# A nanobody against the Trm112p-like protein of Pentapetalae

The surface this nanobody covers on the Trm112p-like protein of Pentapetalae is largely nonpolar with charged edges, and is built from an N-terminal helix, a second helical stretch and a C-terminal loop. Structures and binding outcomes alike came from computational prediction, not measurement.

Target: MRLITHNMLSCNIKGVTNGFPLKIEAEKVIEKEVDFNPEFLRHMFAKIEWKALVEAARSLGYAELPEDSSDATAIESSVDDESLLKKLHHALLELHLEEGALVCPETGRKFPVNKGIPNMLLHEDEV

Starting nanobody: EVQLVESGGGLVQAGGSLRLSCVASGIPLYILMMAWYRQPPGNERDWVATIIVGVKFTADSVKGRFTVSRDNAKNTLYLQMNSLEPEDTATYYCWDDDFDIWGQGTLVTVSS

The two are predicted to dock like this:
């Protein structure tokens, strides 16, 4: 599971109001190279929740993202900062949670991740 | 084995519309991240559109003309292409992140 996908996921259990971001329990993390595409990254940046990405990246062992959302906003206004775009690229696209779990921050419900695929299916009593 | 099969390509006049389909088969996909790419004749493969958990992203060159969508019940990704231009002539490919696989492509030819 890539972190761009994690940033788009929430716990959808009936009655949950604070199901974002999902907490990460990492058992196996891998890295896969992805071709750098600045246009794609600028589009992704406009729609991601920065703080959730920083915390998720740290859970996978990557701590080079700026913590402050004002520094992240500089990506949107500064198209020429390739160093920051490359850090964003690595965190969003090249880090993979291969084995572990995603955990609802409100209920503690665990969604397993196996072979890089999260199982987000809800039980009948959760809908 | 998981396979991606594109369809809906063909010859169309400038200003026309086409809808491309990409059917995922072999096993049920947890459809989280999928994309469309295109390869114009004699050129490299270019990003067109991505869908992640229902959030849609579109390249600037096709913004307002092309729309990516997905039917999770059918494991099918769509590309609605409107106001087609000769520059949109390419082979269009479907890609799936979960399995890191590509379809065979479907040719779109836009005549002036």
């Amino acid at each position: 599971m890539r972190l761009i996908t994690h940033n788009m996921l929430s716990c959808n259990i009936k009655g949950v109001t604070n199901g974002f971001p999902l907490k990460i329990e990492a058992e196996k993390v891998i890295e896969k190279e992805v071709d750098f595409n600045p246009e794609f990254l600028r589009h992704m940046f406009a729609k991601i929740e920065w703080k959730a990405l920083v915390e998720a990246a740290r859970s996978l062992g990557y701590a080079e993202l700026p913590e402050d959302s004002s520094d992240a906003t500089a990506i949107e206004s500064s198209v020429d900062d390739e160093s920051l775009l490359k850090k964003l690229h690595h965190a969003l696209l090249e880090l993979h949670l291969e084995e572990g779990a995603l955990v609802c921050p409100e209920t503690g419900r665990k969604f397993p991740v196996n072979k890089g695929i999260p199982n987000m299916l809800l039980h009948e009593d959760e809908v | 084995e998981v396979q991606l099969v594109e369809s809906g390509g063909g010859l169309v006049q400038a200003g026309g519309s086409l809808r491309l389909s990409c059917v995922a088969s072999g096993i049920p996909l947890y459809i989280l991240m999928m994309a469309w790419y295109r390869q114009p004749p004699g050129n490299e493969r270019d990003w067109v559109a991505t869908i992640i958990v229902g959030v849609k992203f579109t390249a600037d060159s096709v913004k307002g003309r092309f729309t990516v969508s997905r039917d999770n019940a059918k494991n099918t990704l769509y590309l609605q292409m409107n106001s087609l231009e000769p520059e949109d002539t390419a082979t269009y490919y479907c890609w799936d992140d979960d399995f890191d696989i590509w379809g065979q492509g479907t040719l779109v030819t836009v005549s002036s």

Numbering is sequential along each chain, not by an antibody scheme. At the start, the binder's CDR2 lay across the helices, from target I4 to K47. CDR1 reached target T5, L9, P118 and L121, CDR3 met R2 and I117, and the framework contacted E39, F40 and H43. Each trial was built on the running best and compared with it.

## Trial 1: F57Y and A59N

Together, F57Y and A59N sharply reduced predicted binding. In CDR2, F57 had rested against target M8, H43, M44 and K47, while A59 only grazed E39. Both substitutions added polarity, but the variant could not be placed reliably on the target, so its contacts offered no explanation.

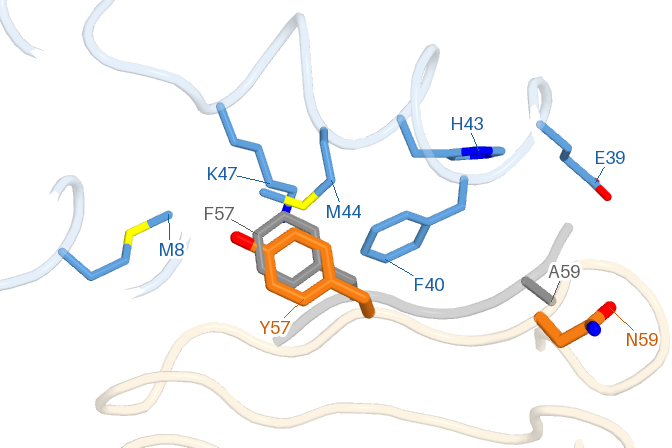
F57Y and A59N near target M8, E39, F40, H43, M44 and K47, with old side chains gray, new ones orange and target residues blue. In every panel, a dashed line is a polar contact in that particular model; the discussion ignores those that don't recur across predictions.

## Trial 2: I52F

I52F in CDR2 made a much poorer predicted binder. Phenylalanine kept isoleucine's contacts with target I4, T5 and M8 and added M44. However, binder L32 lost T5 and P118, and W47 lost H43. Despite some new contacts elsewhere, the ring seemed too bulky to fit without unsettling its neighbours.

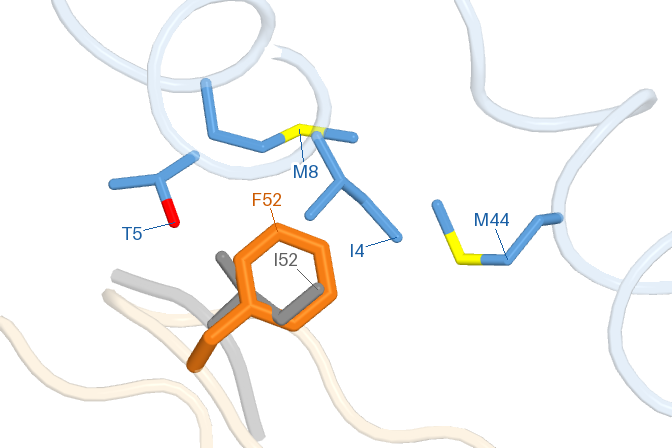
I52F with target I4, T5, M8 and M44.

## Trial 3: M33Q and F99W

Computed binding went down steeply with M33Q and F99W. In CDR1, methionine had brushed target R2, I4, T5 and F40, and glutamine brushed only R2 and I4. In CDR3, tryptophan kept phenylalanine's contact with I117. Binder L32 again lost T5 and P118. Either substitution could have been responsible.

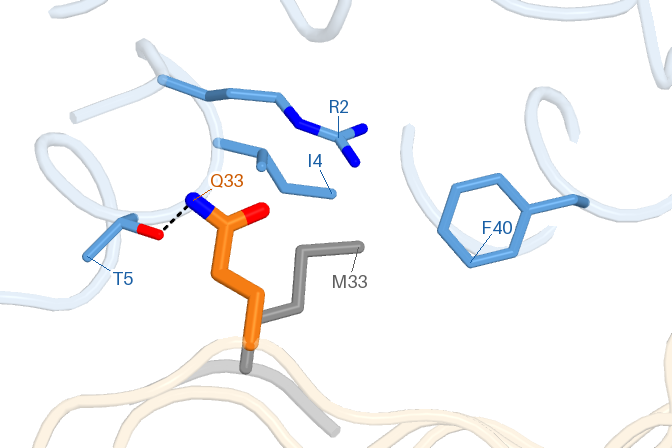
M33Q with target R2, I4, T5 and F40.

## Trial 4: V53A

With V53A, the nanobody was predicted to bind more weakly. This CDR2 valine had nestled against target M8 and L9, which alanine could hardly reach. Removing its methyl groups probably left that greasy patch poorly covered.

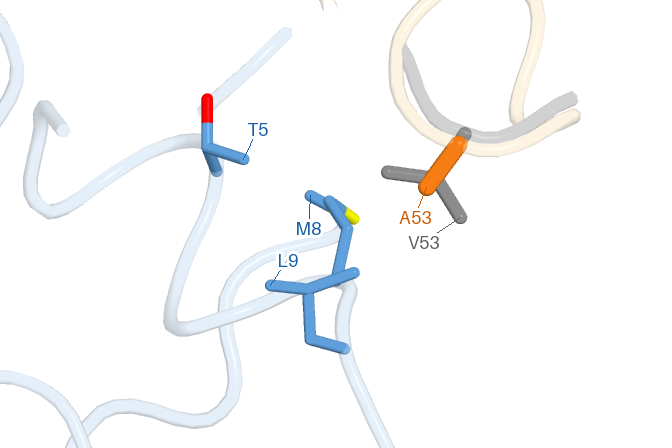
V53A with target T5, M8 and L9.

## Trial 5: F99Y

F99Y improved predicted binding and became the running best. Tyrosine lay against target I117 as phenylalanine had, while binder D98 lost its contact there. No new hydrogen bond to the target appeared, so the contacts did not explain the gain.

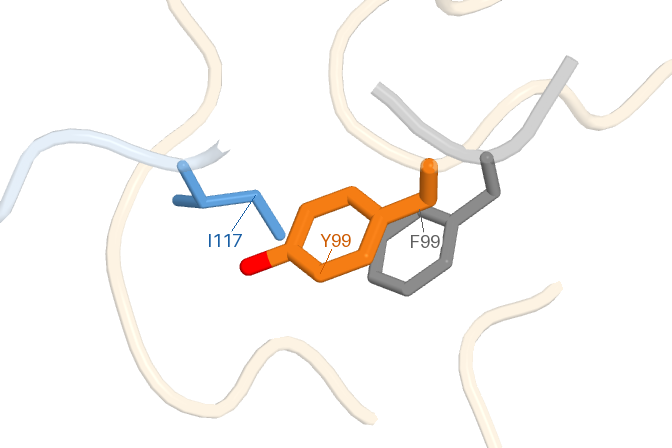
F99Y with target I117.

## Trial 6: F57Y

On its own, F57Y brought a large predicted loss. Tyrosine retained the contacts with target H43, M44 and K47 and added F40. Its hydroxyl may have been buried beside nonpolar side chains without a hydrogen-bond partner. This substitution could have accounted for the first trial's result without A59N.

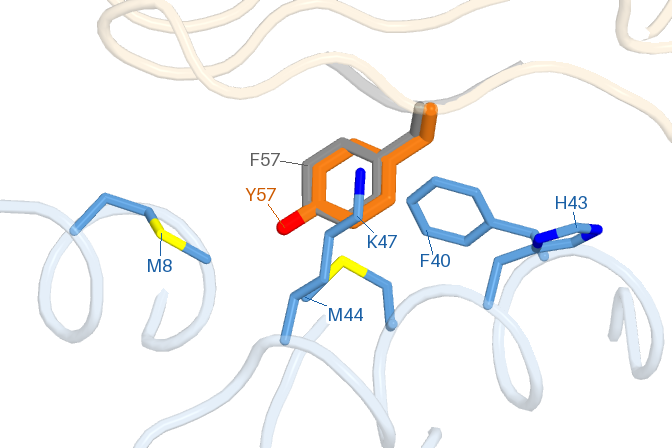
F57Y with target M8, F40, H43, M44 and K47.

## Trial 7: L32V

Computed binding went down with L32V in CDR1. Leucine had bridged target T5, L9 and P118, whereas valine made no lasting contact, and binder Y30 also lost L121. The shorter side chain apparently could not span the gap between helix and loop.

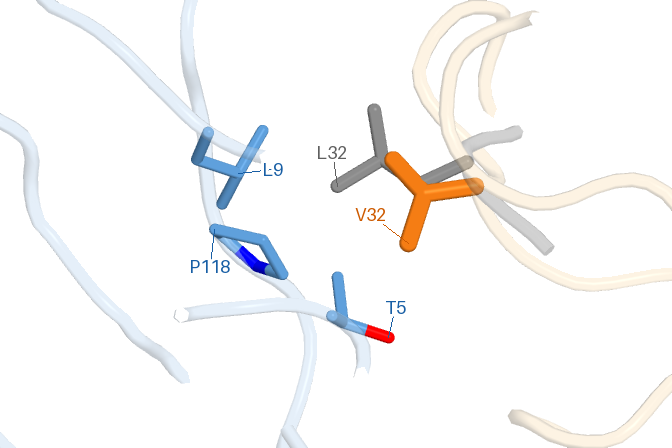
L32V with target T5, L9 and P118.

## Trial 8: F57R

F57R was predicted to bind far more weakly. Phenylalanine had sat against target H43, M44 and K47, and no dependable arrangement emerged with arginine. A positive charge would plausibly be unwelcome beside M44 and the positive K47.

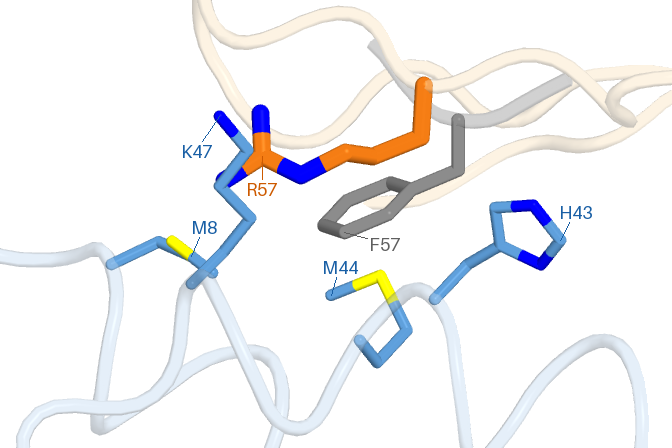
F57R with target M8, H43, M44 and K47.

## Trial 9: L29V and F57V

L29V with F57V gave a better predicted binder, and both were carried forward. In CDR1, V29 gave up leucine's contact with target N119. V57 kept H43, M44 and K47 and added F40, so an aromatic ring was not required there. Binder I31 gained L9, P118 and M120, while L32 lost T5 and P118 and I52 lost M8. Neither substitution could be credited separately.

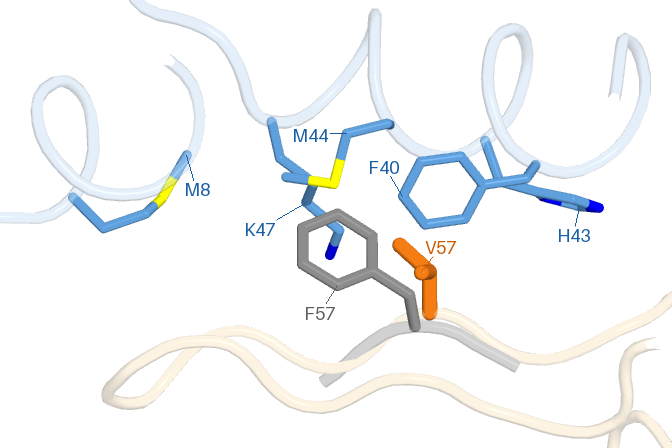
F57V with target M8, F40, H43, M44 and K47.

## Trial 10: Y30I

Y30I left predicted binding essentially unchanged and was not kept. This CDR1 tyrosine had touched target L121 and hydrogen-bonded to the M120 backbone, and isoleucine kept only the L121 contact. Binder I31 lost contacts as V29 and L32 gained them, perhaps an even trade.

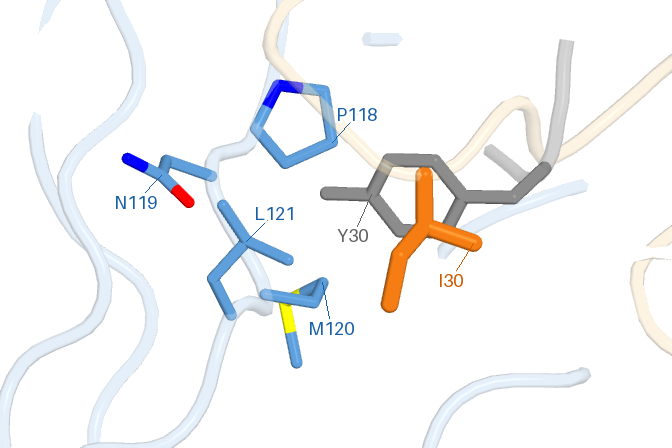
Y30I with target P118, N119, M120 and L121.

## Trial 11: V55I and D98G

Computed binding held about level with V55I and D98G, and the running best stayed. In CDR2, isoleucine met target M8 and K47 just as valine had. In CDR3, aspartate had only skimmed G116 and I117, and glycine skimmed I117. A conservative swap and a peripheral one seemed tolerable together.

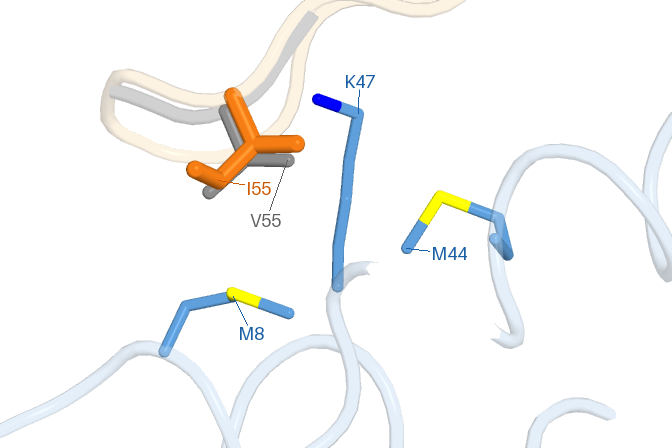
V55I with target M8, M44 and K47.

## Trial 12: M33Y

M33Y produced a predicted gain and became the running best. Methionine had by now been touching target I4, F40 and L93, while tyrosine touched only I4. Binder L32 picked up T5 and L9, and V29 picked up N119, although I31 lost L9 and P118 and Y30 lost its hydrogen bond. The benefit may have come from reseating CDR1, since tyrosine's own contacts did not explain it.

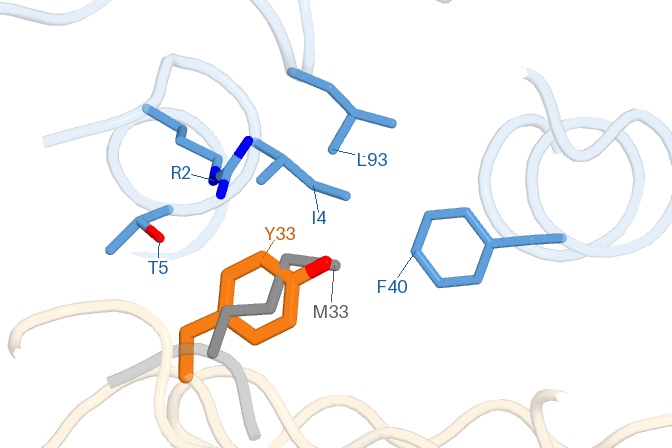
M33Y with target R2, I4, T5, F40 and L93.

## Trial 13: V29M and D97Y

Predicted binding was reduced by V29M with D97Y. M29 lost valine's contact with target N119. In CDR3, Y97 hydrogen-bonded to R2 and reached V34, but gave up aspartate's salt bridge to R2. Binder L32 also lost L9, and I52 lost T5. The missing charge pair was a plausible cause, though not an isolated one.

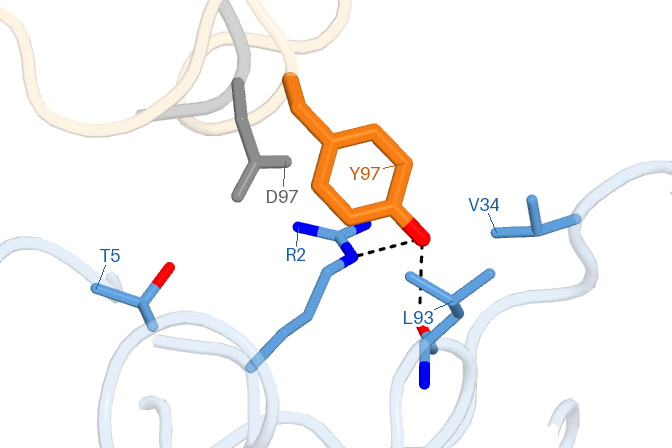
D97Y with target R2, T5, V34 and L93.

## Trial 14: I52S

I52S made a far poorer predicted binder. Isoleucine had filled the space among target I4, T5, M8 and M44, whereas serine merely brushed T5. The nanobody settled in a different position, and its L32 lost T5 and L9. Small, polar serine probably left this hydrophobic site unfilled.

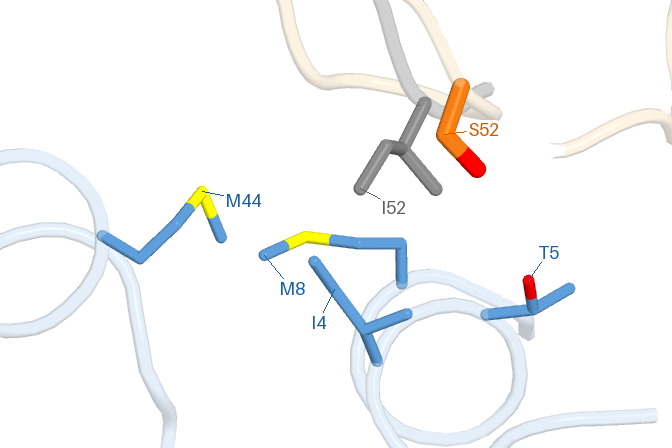
I52S with target I4, T5, M8 and M44.

## Trial 15: I52Y

A large predicted loss followed I52Y. Tyrosine kept target I4 and reached F40 but lost T5, M8 and M44. Binder L32 lost L9, and W47 lost H43. As with phenylalanine, a broad, rigid ring appeared to be the wrong shape.

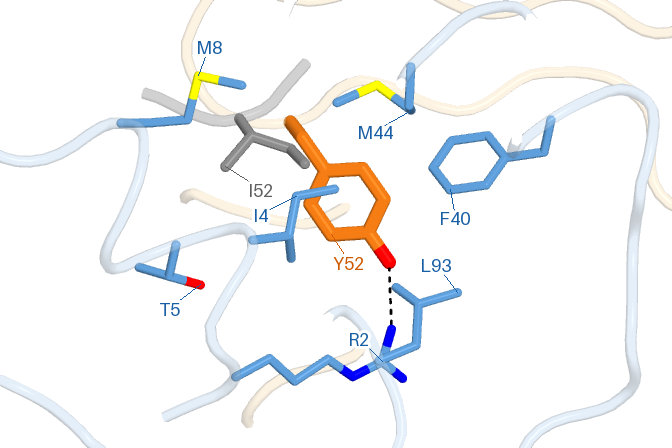
I52Y with target R2, I4, T5, M8, F40, M44 and L93.

## Trial 16: I52T

With I52T, computed binding went down heavily. Of isoleucine's contacts, threonine retained only target I4, while binder L32 lost P118 and W47 lost H43. Threonine is branched like isoleucine but shorter and polar, which suggested that branching alone was not enough.

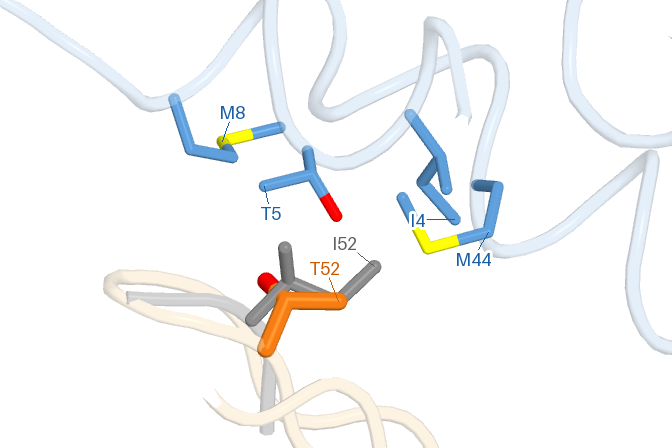
I52T with target I4, T5, M8 and M44.

## Trial 17: T58Y

T58Y in CDR2 made no real difference to predicted binding and was not retained. Threonine had been in faint contact with target H43, and Y58 formed a hydrogen bond to it through the backbone. The ring itself found no partner, which may be why it added nothing.

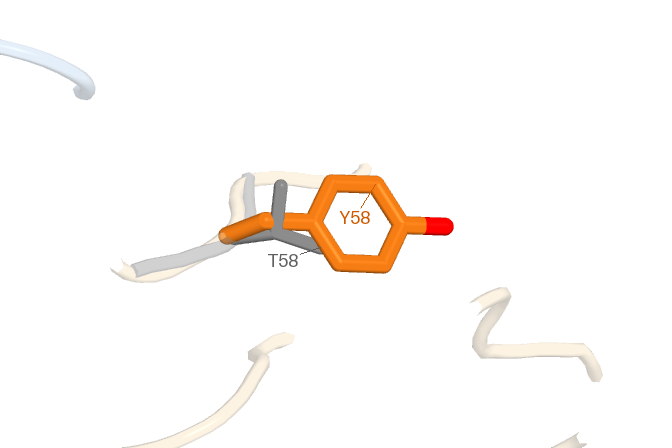
A close-up of T58Y, with no target residue near enough to be drawn.

## Trial 18: Y30W and Y33L

Y30W with Y33L was predicted to bind more weakly. W30 met target M120 in place of L121, and L33 kept tyrosine's contact with I4. The nanobody moved on the target, with its I31 gaining L9 and P118, V29 losing N119, and L32 losing T5 and L9. The effects of the two substitutions could not be separated.

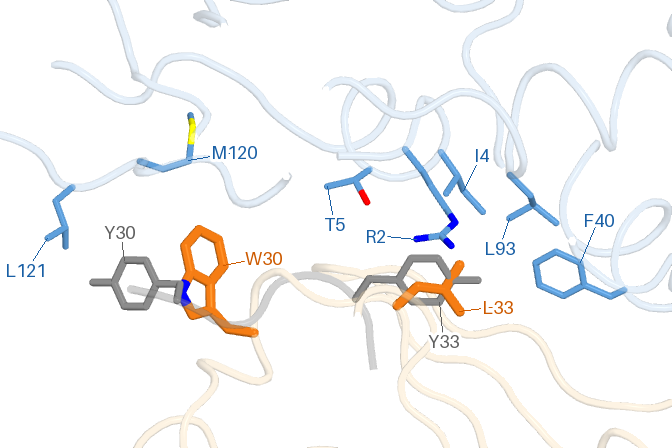
Y30W and Y33L with target R2, I4, T5, F40, L93, M120 and L121.

## The final design and what the target wants

The best design overall came from trial 12 and carried L29V, M33Y, F57V and F99Y. It was predicted to bind far more tightly than the start, with a confidently modelled interface.

Final nanobody: EVQLVESGGGLVQAGGSLRLSCVASGIPVYILYMAWYRQPPGNERDWVATIIVGVKVTADSVKGRFTVSRDNAKNTLYLQMNSLEPEDTATYYCWDDDYDIWGQGTLVTVSS

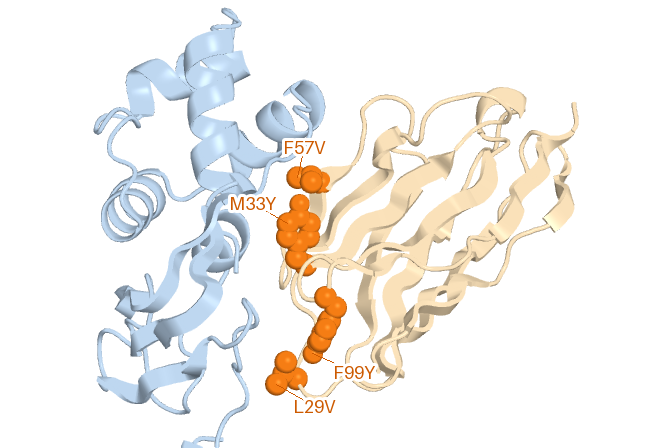
The whole final complex, with the target pale blue, the binder pale orange and side chains that differ from the start as orange spheres.

The predictions favor well-fitted aliphatic side chains over the target's helices. Binder position 52 was especially demanding: isoleucine suited target I4, T5, M8 and M44, and both aromatic and small polar replacements brought large predicted losses. Position 57, against F40, H43, M44 and K47, appeared to need a nonpolar residue. Valine, introduced alongside L29V, served well there, unlike tyrosine or arginine. Binder V53 over M8 and L9, and L32 across T5, L9 and P118, are best not shortened.

Around this core, the predictions favor tyrosine at binder position 33 beside target I4 and at 99 beside I117. On weaker evidence, they support keeping D97 paired with target R2. Binder W47, T50 and D60 covered E39, F40 and H43 but were never varied. Positions 30, 55, 58 and 98 tolerated some change without predicted gain. Extra contacts alone were a poor guide, and the main things to avoid are crowding, underfilling or adding polarity to the hydrophobic centre.